# Side-chain changes in a minibinder against RcsC

The target is the sensor histidine kinase RcsC from Nitrosocosmicus, and the chain studied here may represent a single domain of it.

Target sequence: MKLLAIDDNIDITRLVAEYCKREKIDCKEINDGEKGLFEIQKRHYDLILLDVAMPFYTGFDILRQLKKQGVRHKRIVILTGYNLKIEGIADYMDVGVREILKKPIGFDRFDMVVKSYLTNEKRPIHQEHK

Starting binder, a 67-residue minibinder: LQELIEELDALASDPEISPEEVSEVFRRIMRRVARLGDIREKWRAVSAVYQILTNYSVLQDEYRRAQ

Modelled complex:
């Protein structure tokens, strides 16, 4: 199980990495948007945590580039302090944006979300439609 | 640790306080957070600090526009 954390805030990525270590999840920390994009293109991750509010090369810049390249079906969870509504990411759902978590996020909710994407547990498959 | 978080909150409630002073208290908090053994305590502390810094950023933007 591999998790990629892309956030310019080192304290956030360290916290995620410590969580991953305790849960025996392989974690890669990237604190730069362009390096984050390169890493997404280079390697497979079972879950990507992406902050959109990064300086110089934002999470939206990453998503736009992935969409332009025809990248689909990733597992991307946005973790951001912005009041970002689902309408603001509608163009990127086919890339693989699965949900938005607003910072600060509580530990139990973070733990539940991560485990729902990374374990063999059945996903409530986006569900549910008719 | 809670006392430091409260100190940060008090400092960050004044938009005239320099980002450097806020950063100083922030770093002191993060050093103590790094030594906690419990991930839930670390998580709670980091979340509280981030809420404070977000509020401070909003206050600074509003203050600058009023100048």
């Amino acid at each position: 199980m591999k998790l990629l954390a892309i956030d310019d805030n080192i304290d956030i990525t360290r916290l995620v990495a410590e969580y991953c270590k305790r849960e025996k999840i392989d974690c890669k920390e990237i604190n730069d948007g362009e390096k984050g994009l390169f890493e997404i293109q280079k390697r497979h991750y079972d879950l990507i945590l992406l902050d959109v509010a990064m300086p110089f090369y934002t999470g939206f810049d990453i998503l736009r580039q992935l969409k332009k390249q025809g990248v689909r079906h990733k597992r991307i969870v946005i973790l951001t302090g912005y009041n970002l509504k689902i309408e603001g990411i509608a163009d990127y759902m086919d890339v693989g944006v699965r949900e938005i978590l607003k910072k600060p996020i509580g530990f139990d909710r973070f733990d539940m979300v991560v485990k729902s994407y990374l374990t063999n547990e059945k996903r409530p498959i986006h569900q549910e439609h008719k | 640790l809670q006392e430091l978080i409260e100190e940060l909150d008090a400092l960050a409630s004044d938009p005239e306080i320099s980002p450097e002073e806020v950063s100083e208290v922030f770093r002191r908090i993060m050093r103590r957070v790094a030594r906690l053994g419990d991930i839930r305590e670390k998580w709670r502390a980091v979340s509280a600090v981030y809420q404070i810094l977000t509020n401070y950023s909003v206050l600074q933007d509003e203050y600058r526009r009023a100048q």

The site combines helices and loops. The target's helices contribute the hydrophobic I12, L15, Y19, F107 and F110 and the charged D11, E18, R22 and D108, while its loops contribute N9, G81 and the stretch from K103 to G106. All structures and binding effects described here are model predictions, not experimental findings.

Each design is made from, and compared with, the current lead, which at first is the starting binder. All changes are in the binder.

## F26L and W43Y

Together, F26L and W43Y are predicted to render the binder far less potent. In the current lead, W43 on helix 3 rests against the target's L15, F107 and F110 and hydrogen-bonds to the backbone of I105, while F26 on helix 2 only grazes D11. The variant has no reliable pose. Tyrosine probably cannot reproduce both the broad surface and the hydrogen-bond geometry of tryptophan, although F26L may share the blame.

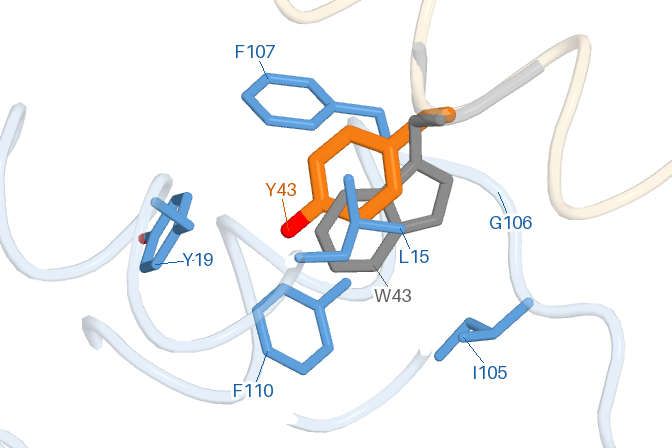
W43Y, with the variant laid onto the earlier design's pose, shows the old side chain in gray, the new one in orange and target residues including L15, I105, F107 and F110 in blue. These views use one predicted model apiece and draw its polar contacts as dashes; the description keeps to bonds found in a majority of the models.

## K42S and W43F

Relative to the current lead, the design carrying K42S and W43F is predicted to bind worse. K42, on helix 3, lies against the target's E18 and forms a salt bridge with it. Serine is short and uncharged, and phenylalanine lacks the ring NH that tryptophan can offer to a backbone. Either loss could matter, but the binder cannot be placed with confidence.

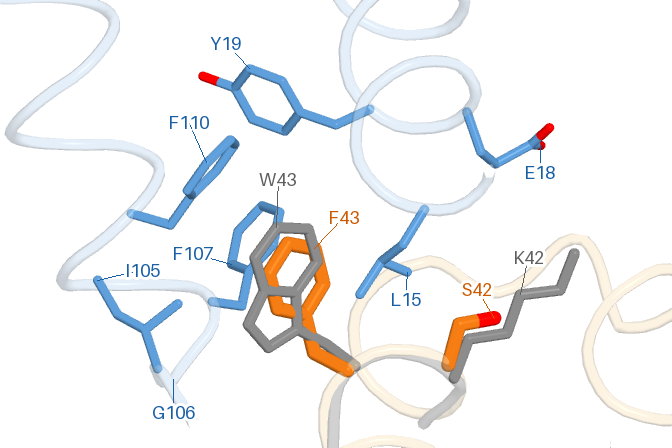
W43F and K42S are shown with target residues including L15, E18, I105, F107 and F110.

## K42A

The K42A variant shows greatly reduced predicted binding. Alanine has neither the charge nor the reach that lysine brings to the target's E18, and no dependable pose emerges. Because this change stands alone, it identifies K42 as important, most likely through its salt bridge and packing.

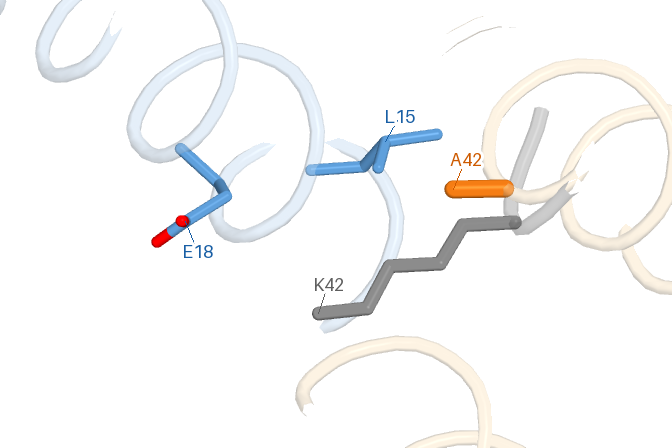
K42A is shown with target residues L15 and E18.

## R40A and Y50M

For the variant with R40A and Y50M, the prediction is a loss in affinity. On helix 3 of the current lead, R40 covers the target's F107 and pairs with D108, while Y50 touches N9 and I12 and hydrogen-bonds to N9. The changes remove a positive charge and a hydroxyl-bearing ring at once. Their effects cannot be separated, and the new pose is uncertain.

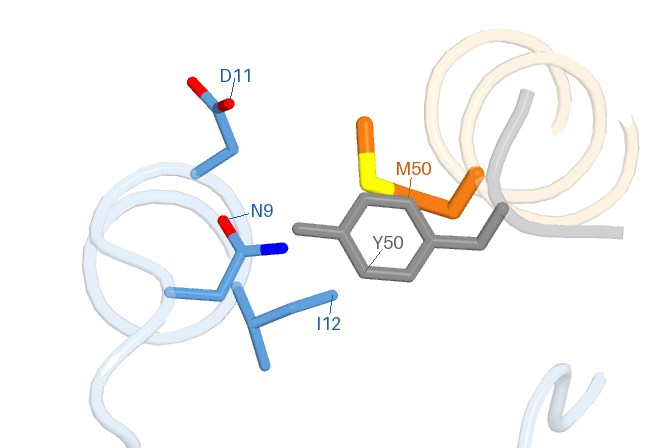
Y50M is shown with target residues N9, D11 and I12.

## R40F

R40F renders the binder less potent in the prediction. Phenylalanine could in principle pack against the target's F107, but it cannot replace the salt bridge to D108. With no trustworthy pose to inspect, the likeliest reading is that hydrophobic bulk alone is insufficient here.

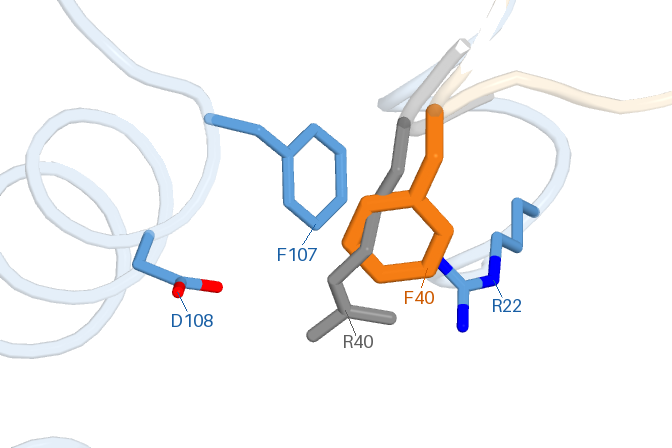
R40F is shown with target residues R22, F107 and D108.

## M30Q and K42A

Against the current lead, M30Q with K42A is computed to bind worse. M30, on helix 2, lies against the target's D11, and glutamine makes that position more polar, while alanine again removes the partner of E18. The decline is smaller than with K42A alone, but neither variant has a settled pose, so this is weak evidence that glutamine helps.

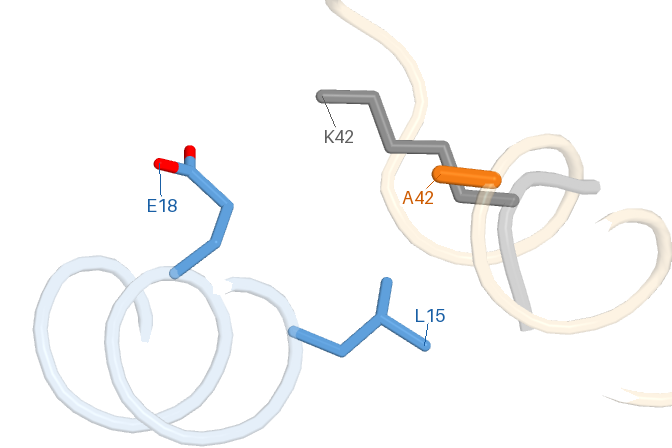
K42A is shown with target residues L15 and E18.

## K42H and W43M

The variant combining K42H and W43M shows reduced predicted binding. Histidine is shorter than lysine and mostly neutral, making it a doubtful partner for the target's E18. Methionine offers hydrophobic surface to L15, F107 and F110, but no hydrogen-bond donor for I105. The pose is again unresolved, and neither change can be singled out.

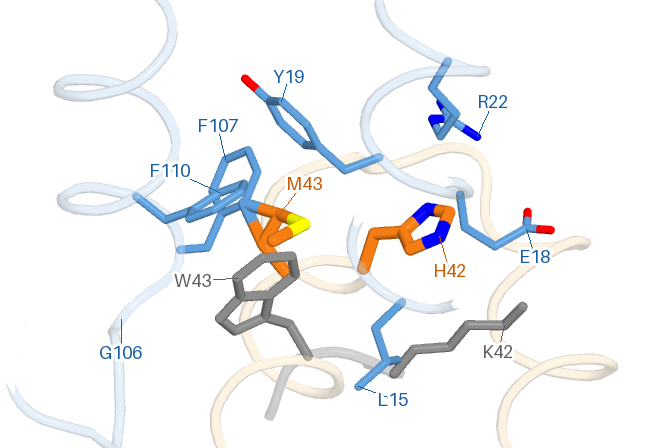
W43M and K42H are shown with target residues including L15, E18, F107 and F110.

## F26R

For F26R, the prediction is a large gain in affinity. Where phenylalanine only brushed the target's D11, arginine forms a salt bridge with it, and this charge complementarity probably drives the gain.

Other contacts shift as well. The binder's V46 now touches D11, and its Y50 gives up both hydrogen bond and packing with N9 while gaining contact with K103 and P104. A backbone hydrogen bond from the binder's loop residue G37 to the target's R22 disappears. This design becomes the current lead.

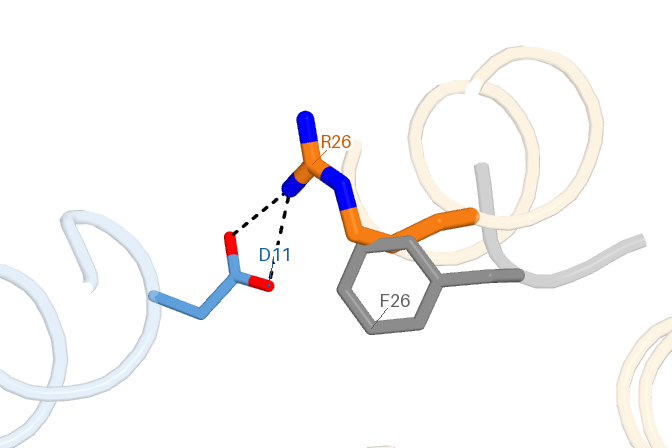
F26R is shown with target residue D11.

## E20A

E20A is predicted to leave the binder about as potent as before. This helix 2 position has no lasting contact with the target as either glutamate or alanine, so its charge appears dispensable. The current lead keeps E20.

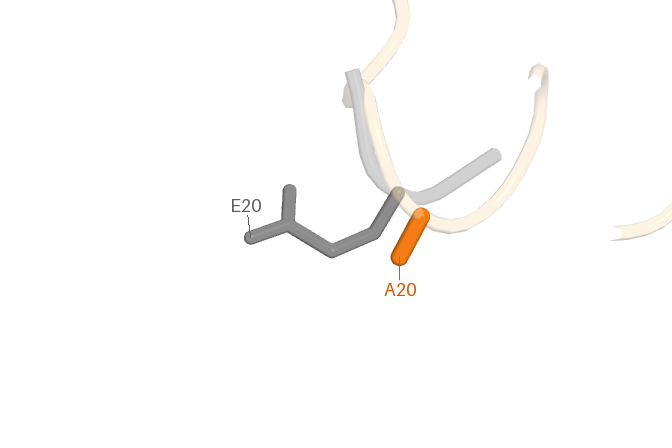
E20A is shown, with no target residue close enough to be drawn.

## V46I

Compared with the current lead, V46I is expected to bind worse. Valine on helix 3 touches the target's D11 and L15, whereas isoleucine retains only L15. The hydrogen bond between the binder's G37 and the target's R22 returns, but evidently does not compensate. The larger side chain may disturb a close fit near D11, and the change is not kept.

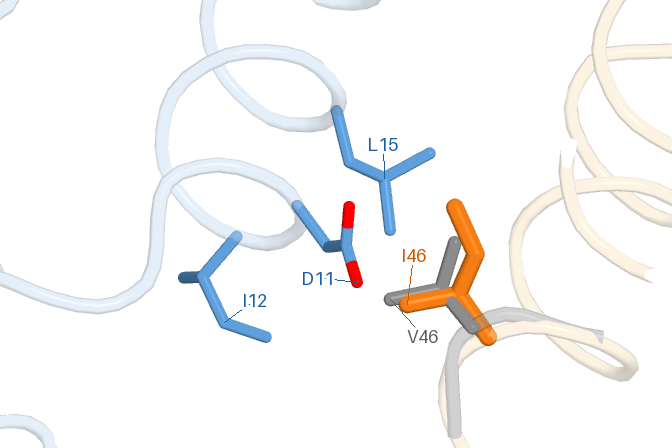
V46I is shown with target residues D11, I12 and L15.

## S23D and Q51L

The variant with S23D and Q51L shows improved predicted binding. On helix 3, Q51 scarcely reaches the target's P104, while leucine packs against it, a suitable match for the nonpolar proline ring. Position 23, on helix 2, makes no stable target contact before or after, and the binder's R26 adds packing against D11.

Leucine offers the more direct explanation, but aspartate could help orient R26 from about one helical turn away. Neither change is tested alone, and both pass into the current lead.

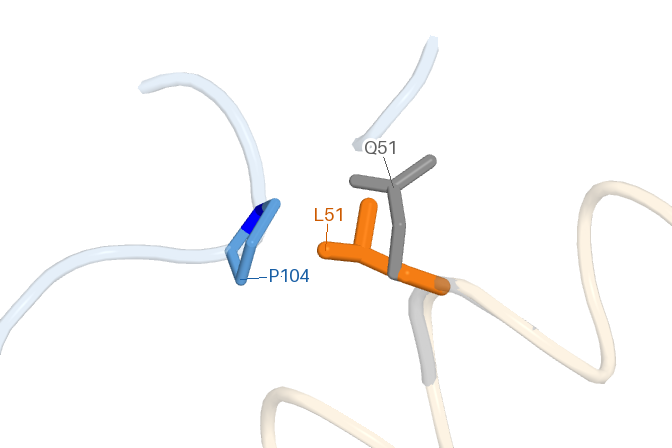
Q51L is shown with target residue P104.

## V22A

For V22A, the prediction is a large loss in affinity. Neither valine nor alanine at this helix 2 position makes sustained contact with the target, so the contacts do not explain the result. Valine may support the packing of the binder's own helices, and it is retained.

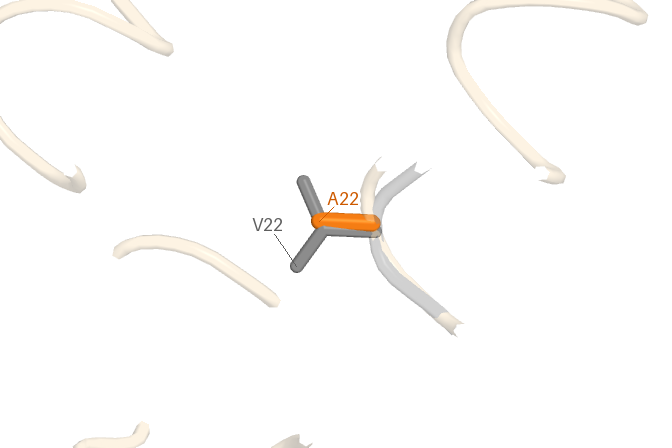
V22A is shown, with no target residue close enough to be drawn.

## I39M and S47V

I39M with S47V renders the binder neither more nor less potent in the prediction. Both positions lie on helix 3. Methionine keeps the contacts of isoleucine with the target's E18, R22 and F107 and adds L15 and Y19. Valine packs against P104, where serine only skims P104 and I105. The broader contact brings no net benefit, perhaps because a flexible methionine is costly to hold in place. Neither change is carried forward.

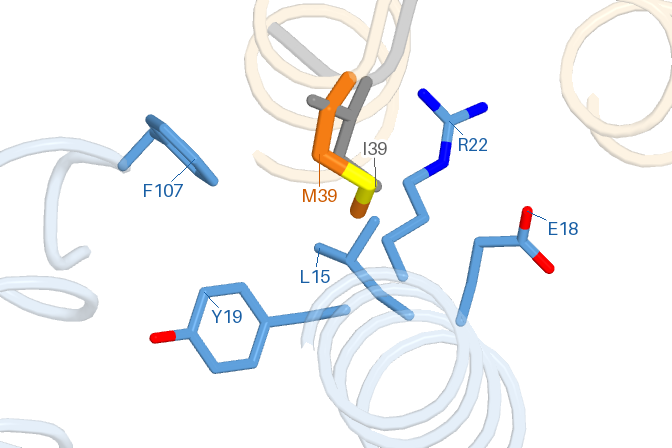
I39M is shown with target residues L15, E18, Y19, R22 and F107.

## V46I with D23 and L51 in place

Relative to the current lead, which now carries D23 and L51, V46I is predicted to bind far worse. Isoleucine again keeps the target's L15 and loses D11, while the binder's I39 gains contact with Y19. The same loss in two backgrounds suggests that position 46 has little room for an extra carbon. Valine stays.

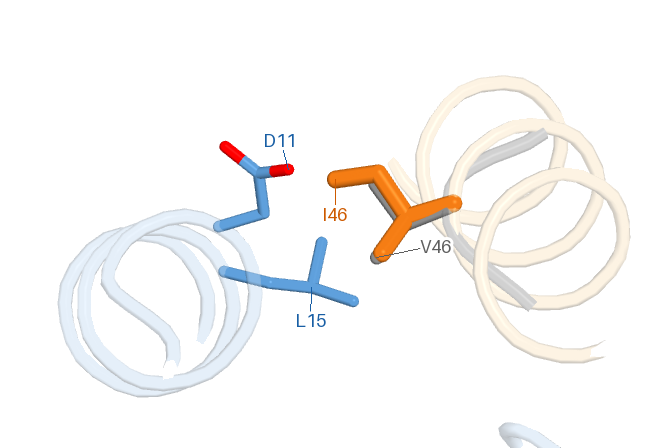
V46I is shown with target residues D11 and L15.

## N55R and S57A

The variant with N55R and S57A shows essentially unchanged predicted binding. Neither helix 3 position engages the target consistently, before or after. Unlike R26, the new arginine finds no steady partner on the target, which may explain why the added charge achieves little. The current lead stands.

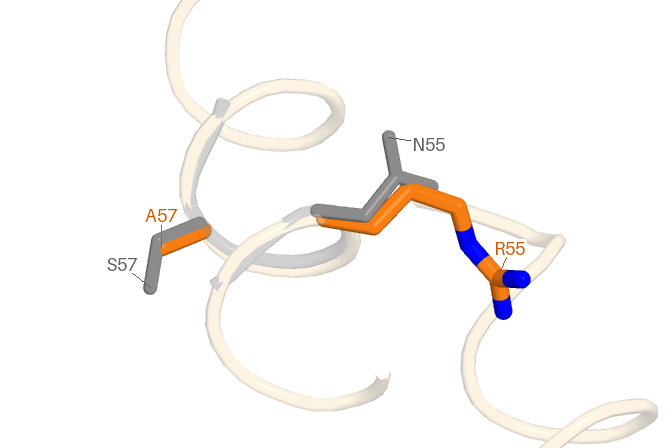
N55R and S57A are shown, with no target residue close enough to be drawn.

## Y50N and L51F

For Y50N with L51F, the prediction is a large loss in affinity. Y50 spans the target's I12, K103 and P104, but the shorter asparagine reaches only I12. Phenylalanine at 51, despite its size, makes only glancing contact with P104, and the binder's R26 loses its packing against D11. Reduced coverage of the loop around P104 is a plausible cause, though it cannot be assigned to one change. Neither is kept.

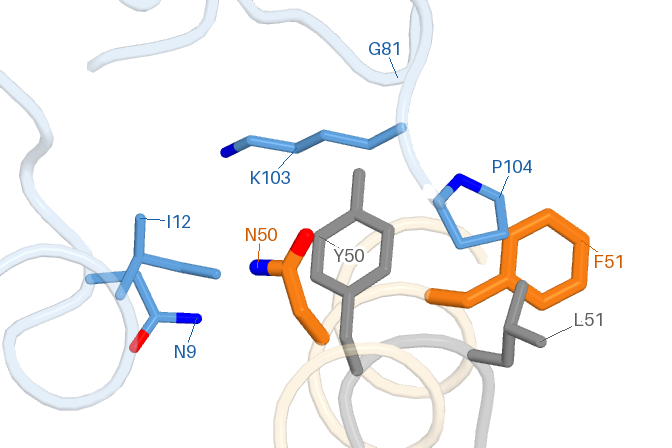
Y50N and L51F are shown with target residues including I12, K103 and P104.

## The final design

The best design overall carries S23D, F26R and Q51L. It is predicted to bind far better than the starting binder, and its interface is modelled with confidence. The hydrogen bond from the binder's G37 to the target's R22, which comes and goes among the designs, is present in this model.

Final sequence: LQELIEELDALASDPEISPEEVDEVRRRIMRRVARLGDIREKWRAVSAVYLILTNYSVLQDEYRRAQ

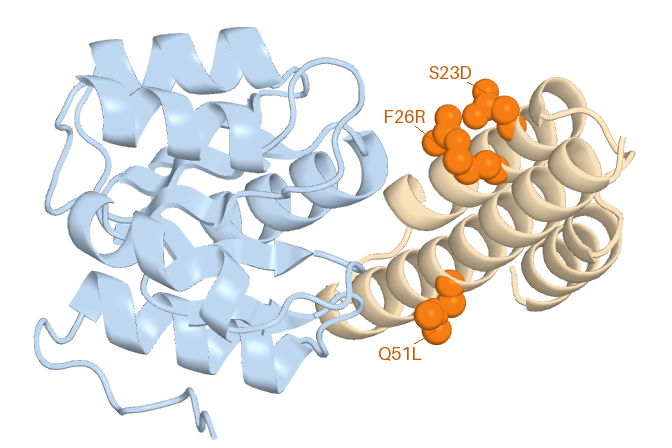
The final complex shows the target in pale blue, the binder in pale orange and the side chains changed by S23D, F26R and Q51L as orange spheres.

## What this target wants from a binder

The predictions favor a hydrophobic center bordered by positive side chains that each meet an acidic partner. The binder's R26 pairs with the target's D11, R40 with D108 and K42 with E18, the last despite lying near the target's like-charged R22. At the center, the binder's W43 covers L15, G106, F107 and F110 and hydrogen-bonds to the backbone of I105. Every design replacing it fares worse, although each also carries a second change.

Around this center, the models favor a compact valine at binder position 46, and tyrosine at 50 with leucine at 51 against the loop bearing the target's P104. The binder's M30 and I39 supply further packing, and D23 accompanies L51 with its own role unresolved.

The predictions argue against removing the charges at binder positions 40 and 42, enlarging V46 to isoleucine, combining Y50N with L51F, or trimming V22 to alanine even though it lies outside the interface. Extra contact or unpaired charge alone brings no predicted advantage in these designs.